Mutations in a minibinder against Snodgrassella alvi pilin

The target is pilin from Snodgrassella alvi.

Target sequence: MARSQASEASSLAAGLKTQIIDNLQNSNCKSGPNNALDTAIDRQTGKYGVAEIGGTATTGSISANGATGCTITYTVNATKVSSAIASKTLILDVLKNGSLKKNGGTMPDKYIPKAFTI

Starting binder sequence: MEKYIKKYFKDNGVKSDKKKDKKIVTKFMKDIKKYIKDKKKKGVSKKKIKKEVEIQVLRLGMKYNQENDDDDFDDDEFDIFLQIIYSFALQLI

Computed backbone of the complex, before any changes:
Amino acid sequence: MARSQASEASSLAAGLKTQIIDNLQNSNCKSGPNNALDTAIDRQTGKYGVAEIGGTATTGSISANGATGCTITYTVNATKVSSAIASKTLILDVLKNGSLKKNGGTMPDKYIPKAFTI
Amino acid sequence: MEKYIKKYFKDNGVKSDKKKDKKIVTKFMKDIKKYIKDKKKKGVSKKKIKKEVEIQVLRLGMKYNQENDDDDFDDDEFDIFLQIIYSFALQLI
Repeated sequence: MARSQASEASSLAAGLKTQIIDNLQNSNCKSGPNNALDTAIDRQTGKYGVAEIGGTATTGSISANGATGCTITYTVNATKVSSAIASKTLILDVLKNGSLKKNGGTMPDKYIPKAFTI
Repeated sequence: MEKYIKKYFKDNGVKSDKKKDKKIVTKFMKDIKKYIKDKKKKGVSKKKIKKEVEIQVLRLGMKYNQENDDDDFDDDEFDIFLQIIYSFALQLI
């Protein structure tokens, strides 16, 4: 149950990645002016949690595996989910090649989708 | 533009000098050229355009990968693709 509920992060993150790509037209991760959060656009609410765009686009090595500075944070609901993951967070880096990599959060490792690990 | 693309691929030993890859790279070079032209018209400083162009090259690559599920560019080709577009863009700033 906990692992399948946590996999919702993958679906929500895919949608928000598309929004990040659009926002990068203005050198922003978030949809509001000057990289401000716009919760109507930058946040997606799923059945078990909420995913939200974060971070600030950075320059650096032009490398497929480097981080963009943009993030997606998935926060599990406090109720109506497995107690093993309730209120836990998963912080994902958006990489320059478009993939997502875990960079933090309180989600126990055993529930993190393998697609987000190295 | 076309001569620059071919020479850069040849000089870097890139296998992806196929007709499809050339069309894709050409499209992105046109898009980045328009982006730089618009920023110059707005009076954006050269230093700021250089920073913003890095992000736009990144965005174009990510957009291509999202729209094309088949891995037309492997990781090495993707890095060279980004470098080619960025090097072209620097010539325009």

All structures here, and every gain or loss in binding, are computed predictions that no experiment has checked.

The first variant, Glu52Gln+Asp79Thr, removes acidic side chains from the binder's third and fourth helices. Neither has contacts that can be assigned, because the starting design has no reliable placement on pilin. Predicted affinity rises, and the variant becomes the running best. Thr79 hydrogen bonds to the backbone of target Ala64, while Gln52 only grazes target Ser27. A neutral hydroxyl may suit this loop better than a carboxylate, which is costly to strip of water, but either mutation could account for the gain.

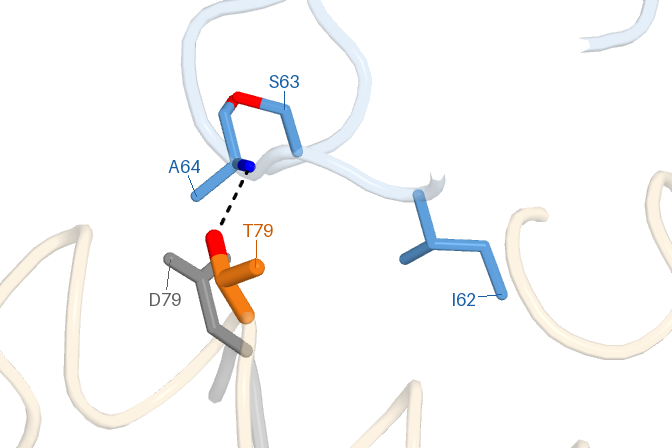
Asp79Thr beside target Ile62, Ser63 and Ala64, with the old side chain gray, the new one orange and target residues blue. Only one of the repeated predictions is pictured each time, with dashes for its possible hydrogen bonds; the text goes by what most predictions agree on, which may be fewer bonds.

Ile55Asn changes a residue in the binder's third helix that rests against target Leu24, Ser27 and Thr59. The mutation is computed to be strongly unfavorable. The binder no longer settles into a dependable position, probably because a polar amide is a poor substitute for hydrocarbon next to the target's leucine.

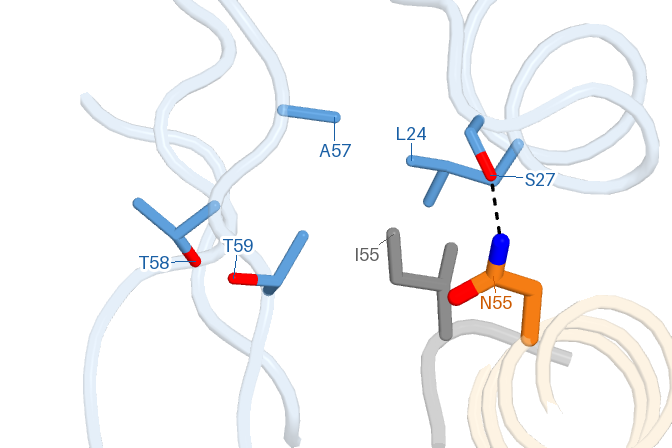
Ile55Asn with target Leu24, Ser27, Ala57, Thr58 and Thr59.

Met62Gln+Gln66Glu lies farther along that helix. Binder Met62 fits against target Ile21, Leu24, Thr68 and Gly98, and binder Gln66 hydrogen bonds to target Thr18. Predicted affinity falls sharply, and the modelled arrangement becomes uncertain. An amide in the methionine's largely nonpolar site is a plausible cause, though the new charge at position 66 may contribute.

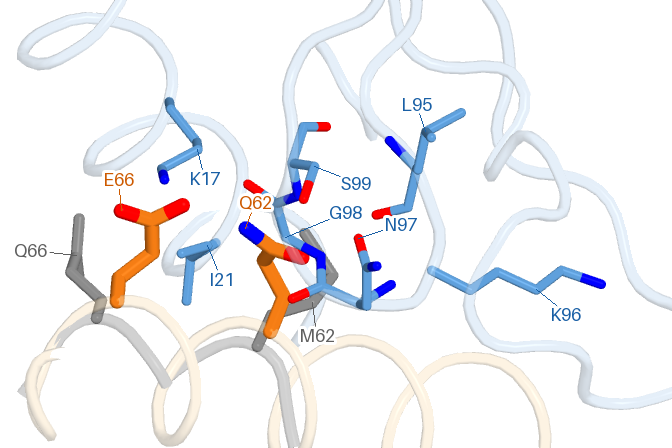
Met62Gln+Gln66Glu laid onto the earlier design's pose, near target Lys17, Ile21 and Leu95 through Ser99.

Leu58Glu+Arg59His alters adjacent residues of the third helix. Leu58 touches target Ile62 and Lys96, while Arg59 lies along target Ile21, Leu24 and Gln25 and hydrogen bonds to the Ile21 backbone. The pair is predicted to weaken binding greatly, leaving no trustworthy docking. Glutamate may be partly buried beside the target's isoleucine, and histidine may be too short to replace arginine; the two effects cannot be separated.

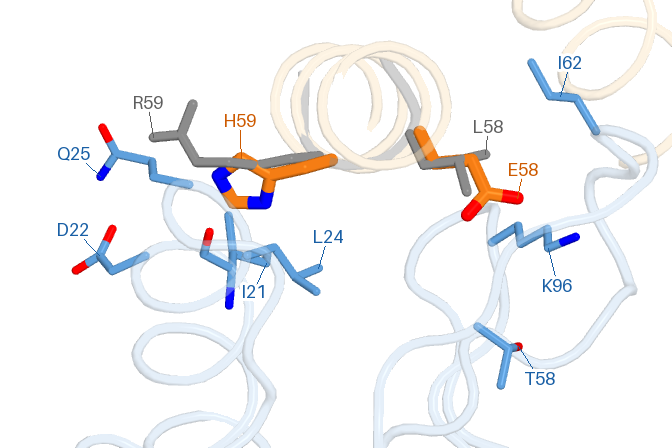
Leu58Glu+Arg59His laid onto the earlier design's pose, near target Ile21, Leu24, Gln25, Ile62 and Lys96.

Gln83Lys replaces a residue of the binder's fourth helix that leans on target Ile62 and hydrogen bonds to its backbone. The mutation is expected to help and joins the running best. Lys83 still lies against Ile62, as its methylene chain allows, but the hydrogen bond is gone. The contacts do not explain the gain.

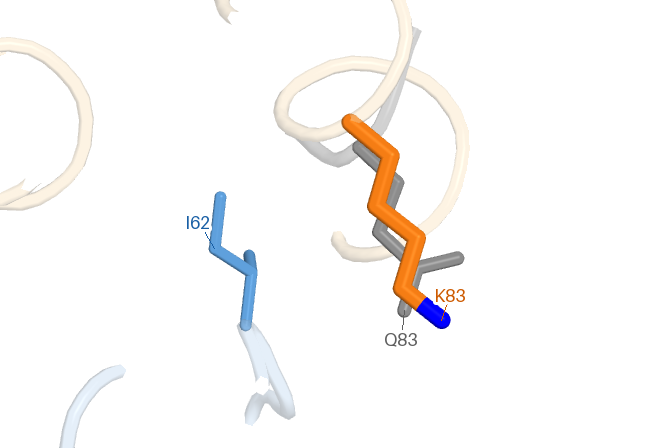
Gln83Lys next to target Ile62.

Arg59Leu+Gln66Thr shortens the binder residues that hydrogen bond to the target helix, at the Ile21 backbone and at Thr18. This variant is far inferior by the score, and its position on pilin is unresolved. Leucine cannot hydrogen bond through its side chain and threonine may not reach its partner, so either could be responsible.

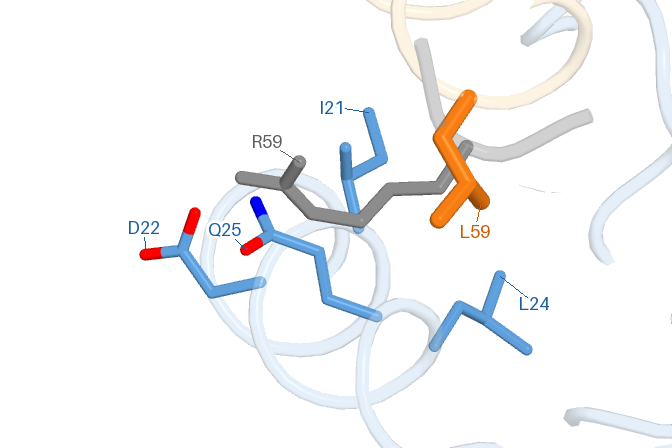
Arg59Leu with target Ile21, Asp22, Leu24 and Gln25.

Phe78Ile+Tyr86Val exchanges aromatic rings in the fourth helix for branched aliphatic groups. Phe78 covers target Ala64 and Asn97, and Tyr86 meets target Ile62. Predicted affinity falls. Val86 retains its partner, but Ile78 loses Asn97 and only brushes Ala64. Binder Glu54 also separates from target Gly60 and Ile62, although binder Ile55 picks up target Ala57. The smaller side chains seem to support these target loops less well.

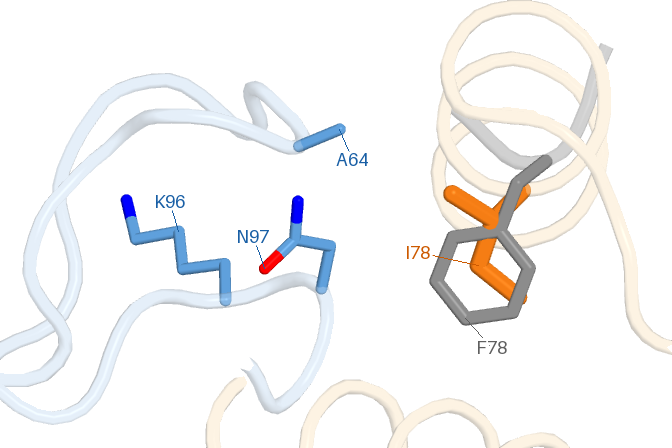
Phe78Ile with target Ala64, Lys96 and Asn97.

Glu54Asp removes a methylene from a residue in the third helix that contacts target Thr59, Gly60 and Ile62 and hydrogen bonds to the Gly60 backbone. It is expected to hurt badly. Asp54 reaches only Thr59, and binder Leu58 trades target Ile62 for Thr68. Since the charge is unchanged, the likely cause is lost reach.

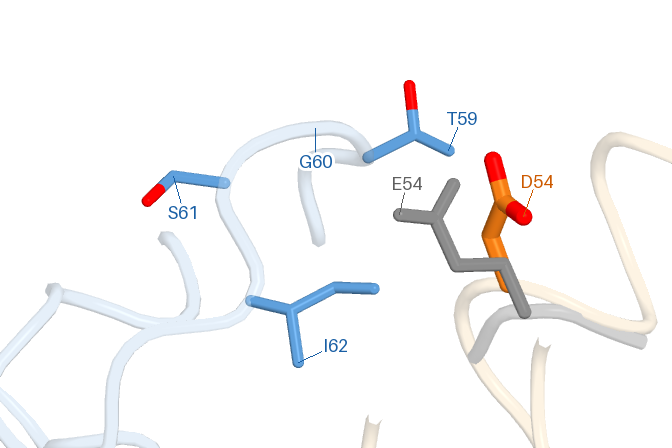
Glu54Asp along the target loop from Thr59 to Ile62.

Asn65Ala trims a side chain in the third helix that hydrogen bonds to the backbone of target Asn97. The change is computed to be unfavorable. Ala65 is left with a glancing contact to Asn97, and binder Met62 loses target Thr68. The amide presumably helps hold the helix against this loop, which a methyl group cannot do.

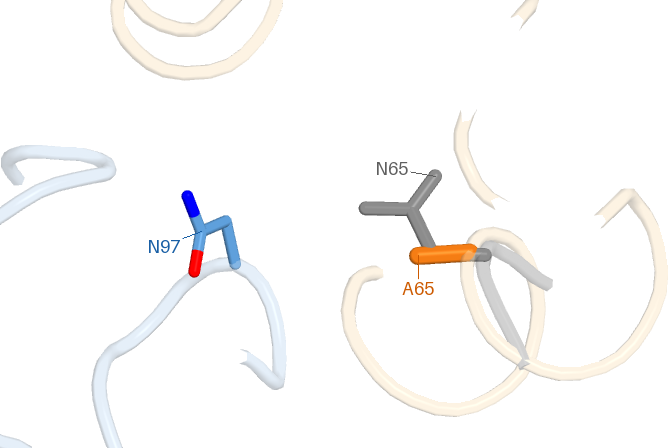
Asn65Ala facing target Asn97.

Lys83Arg+Tyr86Met changes two binder residues that both lie against target Ile62. Predicted affinity is essentially unchanged, and the running best stays as it is. Both replacements keep that contact, and Arg83 adds a hydrogen bond to the Ile62 backbone. Binder Gln66 gains target Ile21 and binder Phe78 gains target Lys96, but binder Glu54 lets go of target Gly60 and Ile62. Gains and losses may cancel.

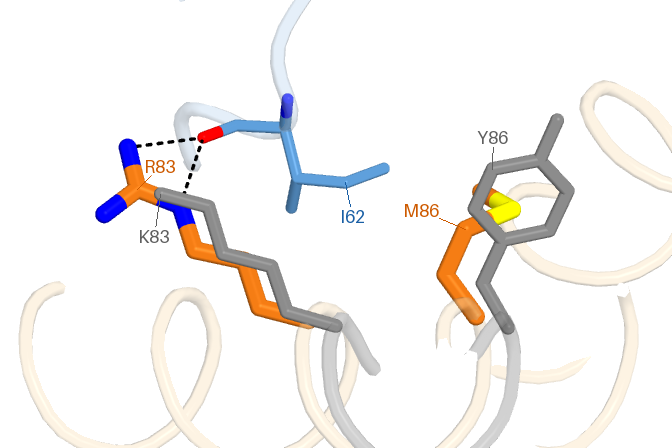
Lys83Arg+Tyr86Met around target Ile62.

Phe78Ile now appears alone, again removing the ring that covers target Ala64 and Asn97. Predicted affinity falls steeply. Ile78 scarcely meets Ala64, binder Glu54 loses packing with target Gly60 and Ile62, and binder Lys83 also leaves Ile62. Binder Gln66 does gain target Ile21. The result suggests that a broad, flat ring matters here more than hydrophobicity alone. The contacts leave it unclear why the penalty was milder alongside Tyr86Val.

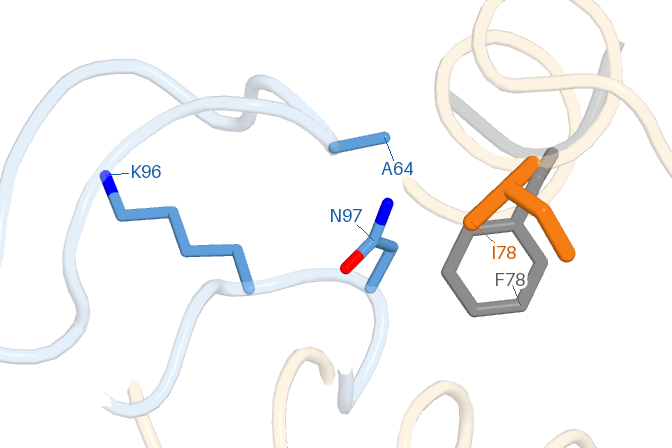
Phe78Ile beside target Ala64, Lys96 and Asn97.

Ile55Val takes one carbon from the binder side chain that meets target Leu24, Ser27 and Thr59. It is predicted to weaken binding. Val55 keeps Leu24 and Thr59 but falls short of Ser27, and neighboring binder Glu54 loses its contact with Thr59. The penalty is smaller than with asparagine, consistent with a site that needs nonpolar character and also enough bulk to fill it.

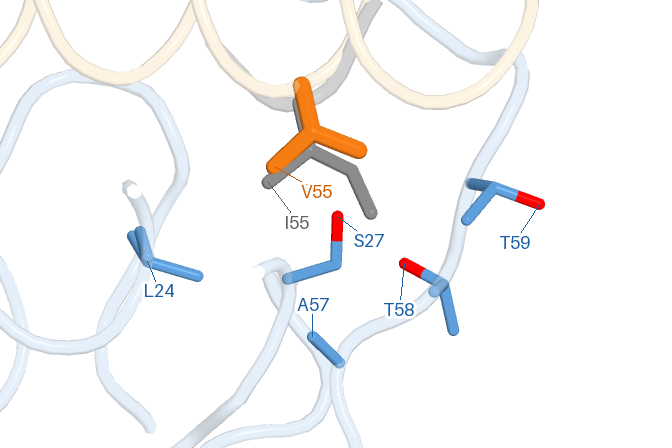
Ile55Val with target Leu24, Ser27, Ala57, Thr58 and Thr59.

Glu54Ser+Gln66Val replaces the binder's hydrogen bonding partners for the target Gly60 backbone and target Thr18. The variant is inferior by the score. Both bonds disappear: Ser54 touches only target Thr59, and Val66 rests on target Ile21 instead. Binder Leu58 also loses target Ile62. Serine probably shares aspartate's lack of reach, although its effect is not isolated.

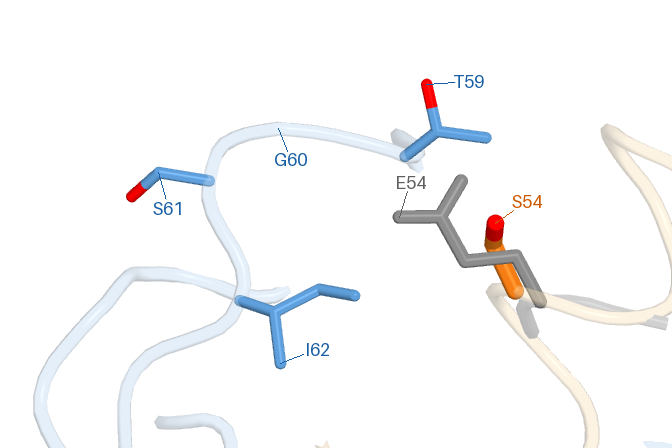
Glu54Ser along the target loop from Thr59 to Ile62.

Leu58Thr+Arg59Tyr returns to the binder leucine beside target Ile62 and Lys96 and the arginine along target Ile21, Leu24 and Gln25. Predicted affinity rises greatly, and both mutations enter the running best. Tyr59 covers the same stretch of target helix and hydrogen bonds to Gln25 in place of the Ile21 backbone, while Thr58 keeps only Lys96.

The surrounding contacts shift too. Binder Lys63 forms a salt bridge with target Asp22, binder Ile55 reaches target Ala57, and binder Met62 exchanges target Leu24 for Lys96. Binder Tyr35 loses a hydrogen bond to the target Gln25 backbone, and binder Glu54 no longer packs against target Gly60. Tyrosine offers a broad surface with a distant polar tip, a reach that histidine and leucine lack. That may explain the gain, but the smaller, uncharged Thr58 could share the credit.

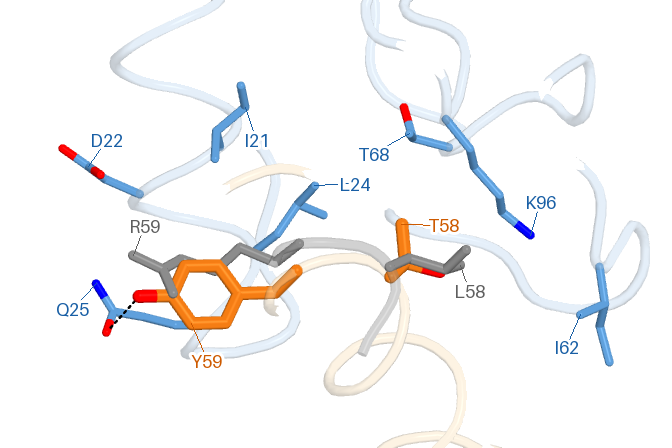
Leu58Thr+Arg59Tyr among target Ile21, Asp22, Leu24, Gln25, Ile62, Thr68 and Lys96.

Lys22Ile+Met62Leu combines a site in the binder's second helix, which has no persistent contact with pilin, with the methionine now set among target Ile21, Thr68 and Lys96. The combination is computed to be highly unfavorable. Ile22 stays out of contact, Leu62 misses Thr68, and binder Lys63 loses both target Ile21 and the salt bridge to target Asp22. Branched leucine may fit less well than slender, flexible methionine, though an indirect effect of Ile22 is possible.

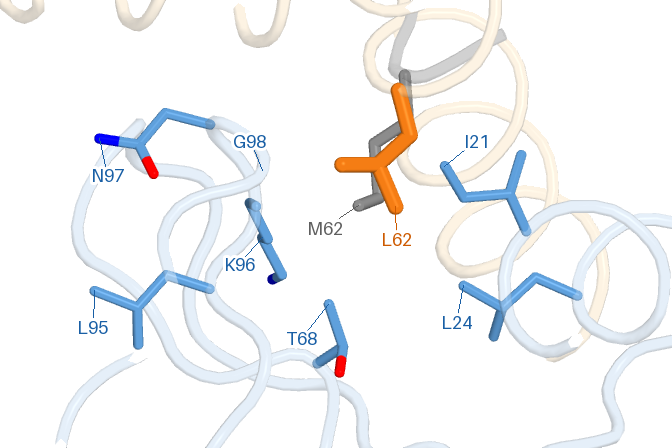
Met62Leu with target Ile21, Leu24, Thr68 and Leu95 through Gly98.

Lys33Glu+Met62Leu pairs the same replacement of methionine with a charge reversal in the binder's second helix, where Lys33 makes no lasting target contact. Predicted affinity falls, though less steeply. Glu33 does not engage pilin either, and the same contacts of binder positions 62 and 63 disappear. The repetition points toward Leu62, but does not explain the different size of the penalty.

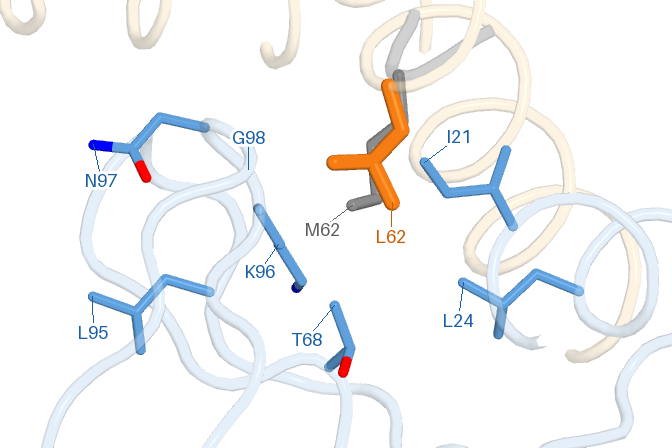
Met62Leu among target Ile21, Leu24, Thr68 and Leu95 through Gly98.

Glu54Asp+Met62Leu changes that methionine together with binder Glu54, which in the running best touches target Thr59 and Ile62, hydrogen bonds to the Gly60 backbone and forms a salt bridge with target Lys96. The pair is expected to hurt. Asp54 holds Thr59 and Gly60 but loses Ile62 and Lys96. Leu62 again misses target Thr68, binder Lys63 again disengages, and binder Gln66 loses its hydrogen bond to target Thr18. Both shorter side chains probably contribute.

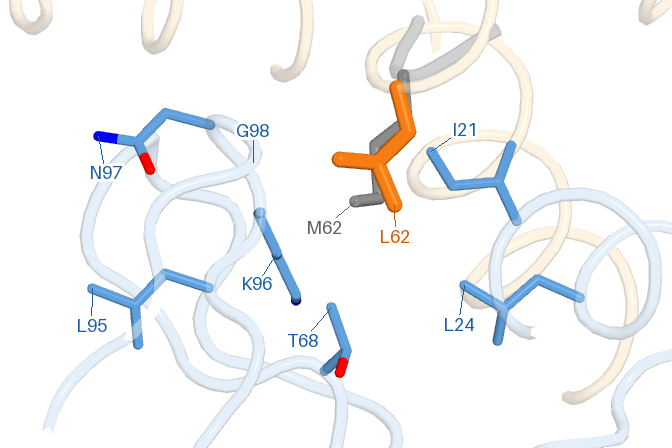
Met62Leu near target Ile21, Leu24, Thr68 and Leu95 through Gly98.

Asp11His+Phe78Thr alters a residue in the binder's first helix with no regular target partner, along with the ring that now spans target Ala64, Lys96 and Asn97. The variant is inferior by the score. His11 makes no lasting contact, and Thr78 retains Ala64 and Asn97 but not Lys96. As with isoleucine, losing the ring's surface is the likely cost, although His11 cannot be ruled out.

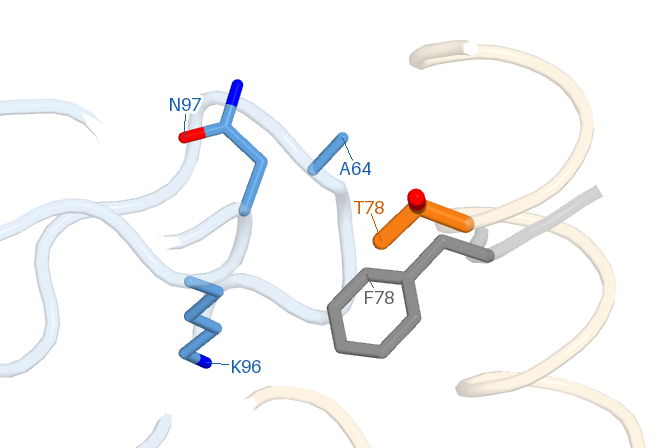
Phe78Thr with target Ala64, Lys96 and Asn97.

Glu54Asp appears alone again, now where the glutamate links the target's Thr59 to Ile62 loop with target Lys96. It is predicted to weaken binding, less severely than in the earlier background. Asp54 keeps Thr59 and the hydrogen bond to Gly60, which may soften the loss, but gives up Ile62 and the salt bridge. Glutamate's extra methylene appears necessary to serve both loops.

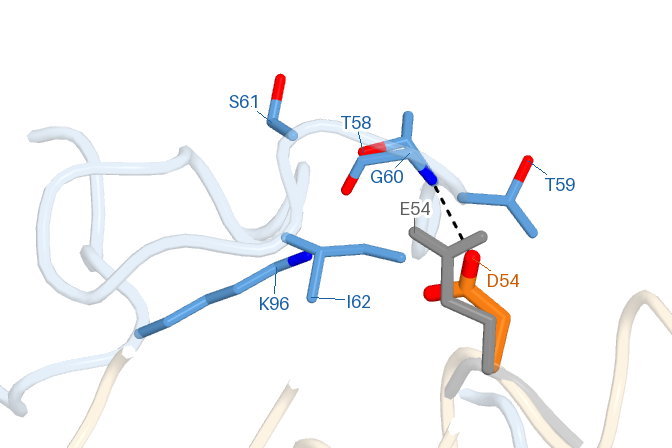
Glu54Asp with target Thr58 through Ile62 and Lys96.

The best design overall carries Glu52Gln+Leu58Thr+Arg59Tyr+Asp79Thr+Gln83Lys. It is far superior to the start by the score, and its interface is predicted with confidence.

Final binder sequence: MEKYIKKYFKDNGVKSDKKKDKKIVTKFMKDIKKYIKDKKKKGVSKKKIKKQVEIQVTYLGMKYNQENDDDDFDDDEFTIFLKIIYSFALQLI

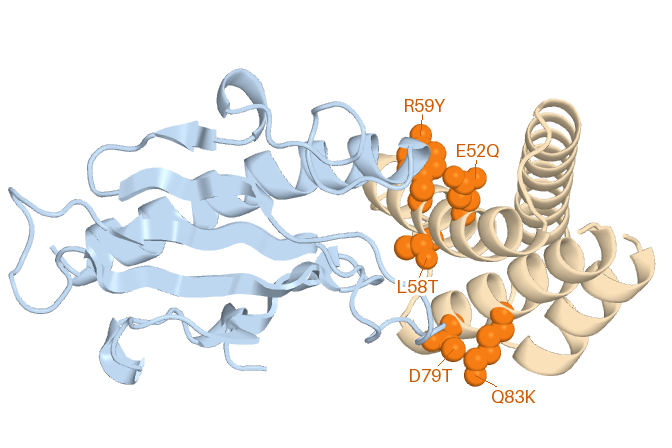
The whole final complex, with the target pale blue, the binder pale orange and side chains that differ from the start as orange spheres.

The predictions favor a binder whose third and fourth helices cover both the target's Thr18 to Gln25 helix and the neighboring loops. On the third helix, position 54 needs glutamate's length to reach target Gly60, Ile62 and Lys96, and position 55 needs a full isoleucine against target Leu24. Threonine at 58 and tyrosine at 59 are favored as a pair, with the ring across target Ile21, Leu24 and Gln25. Flexible methionine is preferred at 62, beside a Lys63 that pairs with target Asp22. Amides suit positions 65 and 66, as hydrogen bonding partners for target Asn97 and Thr18, though position 66 was never changed alone.

On the fourth helix, the predictions favor an aromatic ring at 78 over target Ala64, Lys96 and Asn97, and lysine at 83 against target Ile62. Threonine at 79 bonds to the target Ala64 backbone, but is supported only in combination with Gln52. Positions 83 and 86 together tolerate arginine and methionine. The changes to avoid are shortening the side chains at 54, 55 and 65, removing the ring at 78, and placing a polar amide at 55. On the evidence of paired mutations, glutamine or leucine at 62 is probably best avoided as well.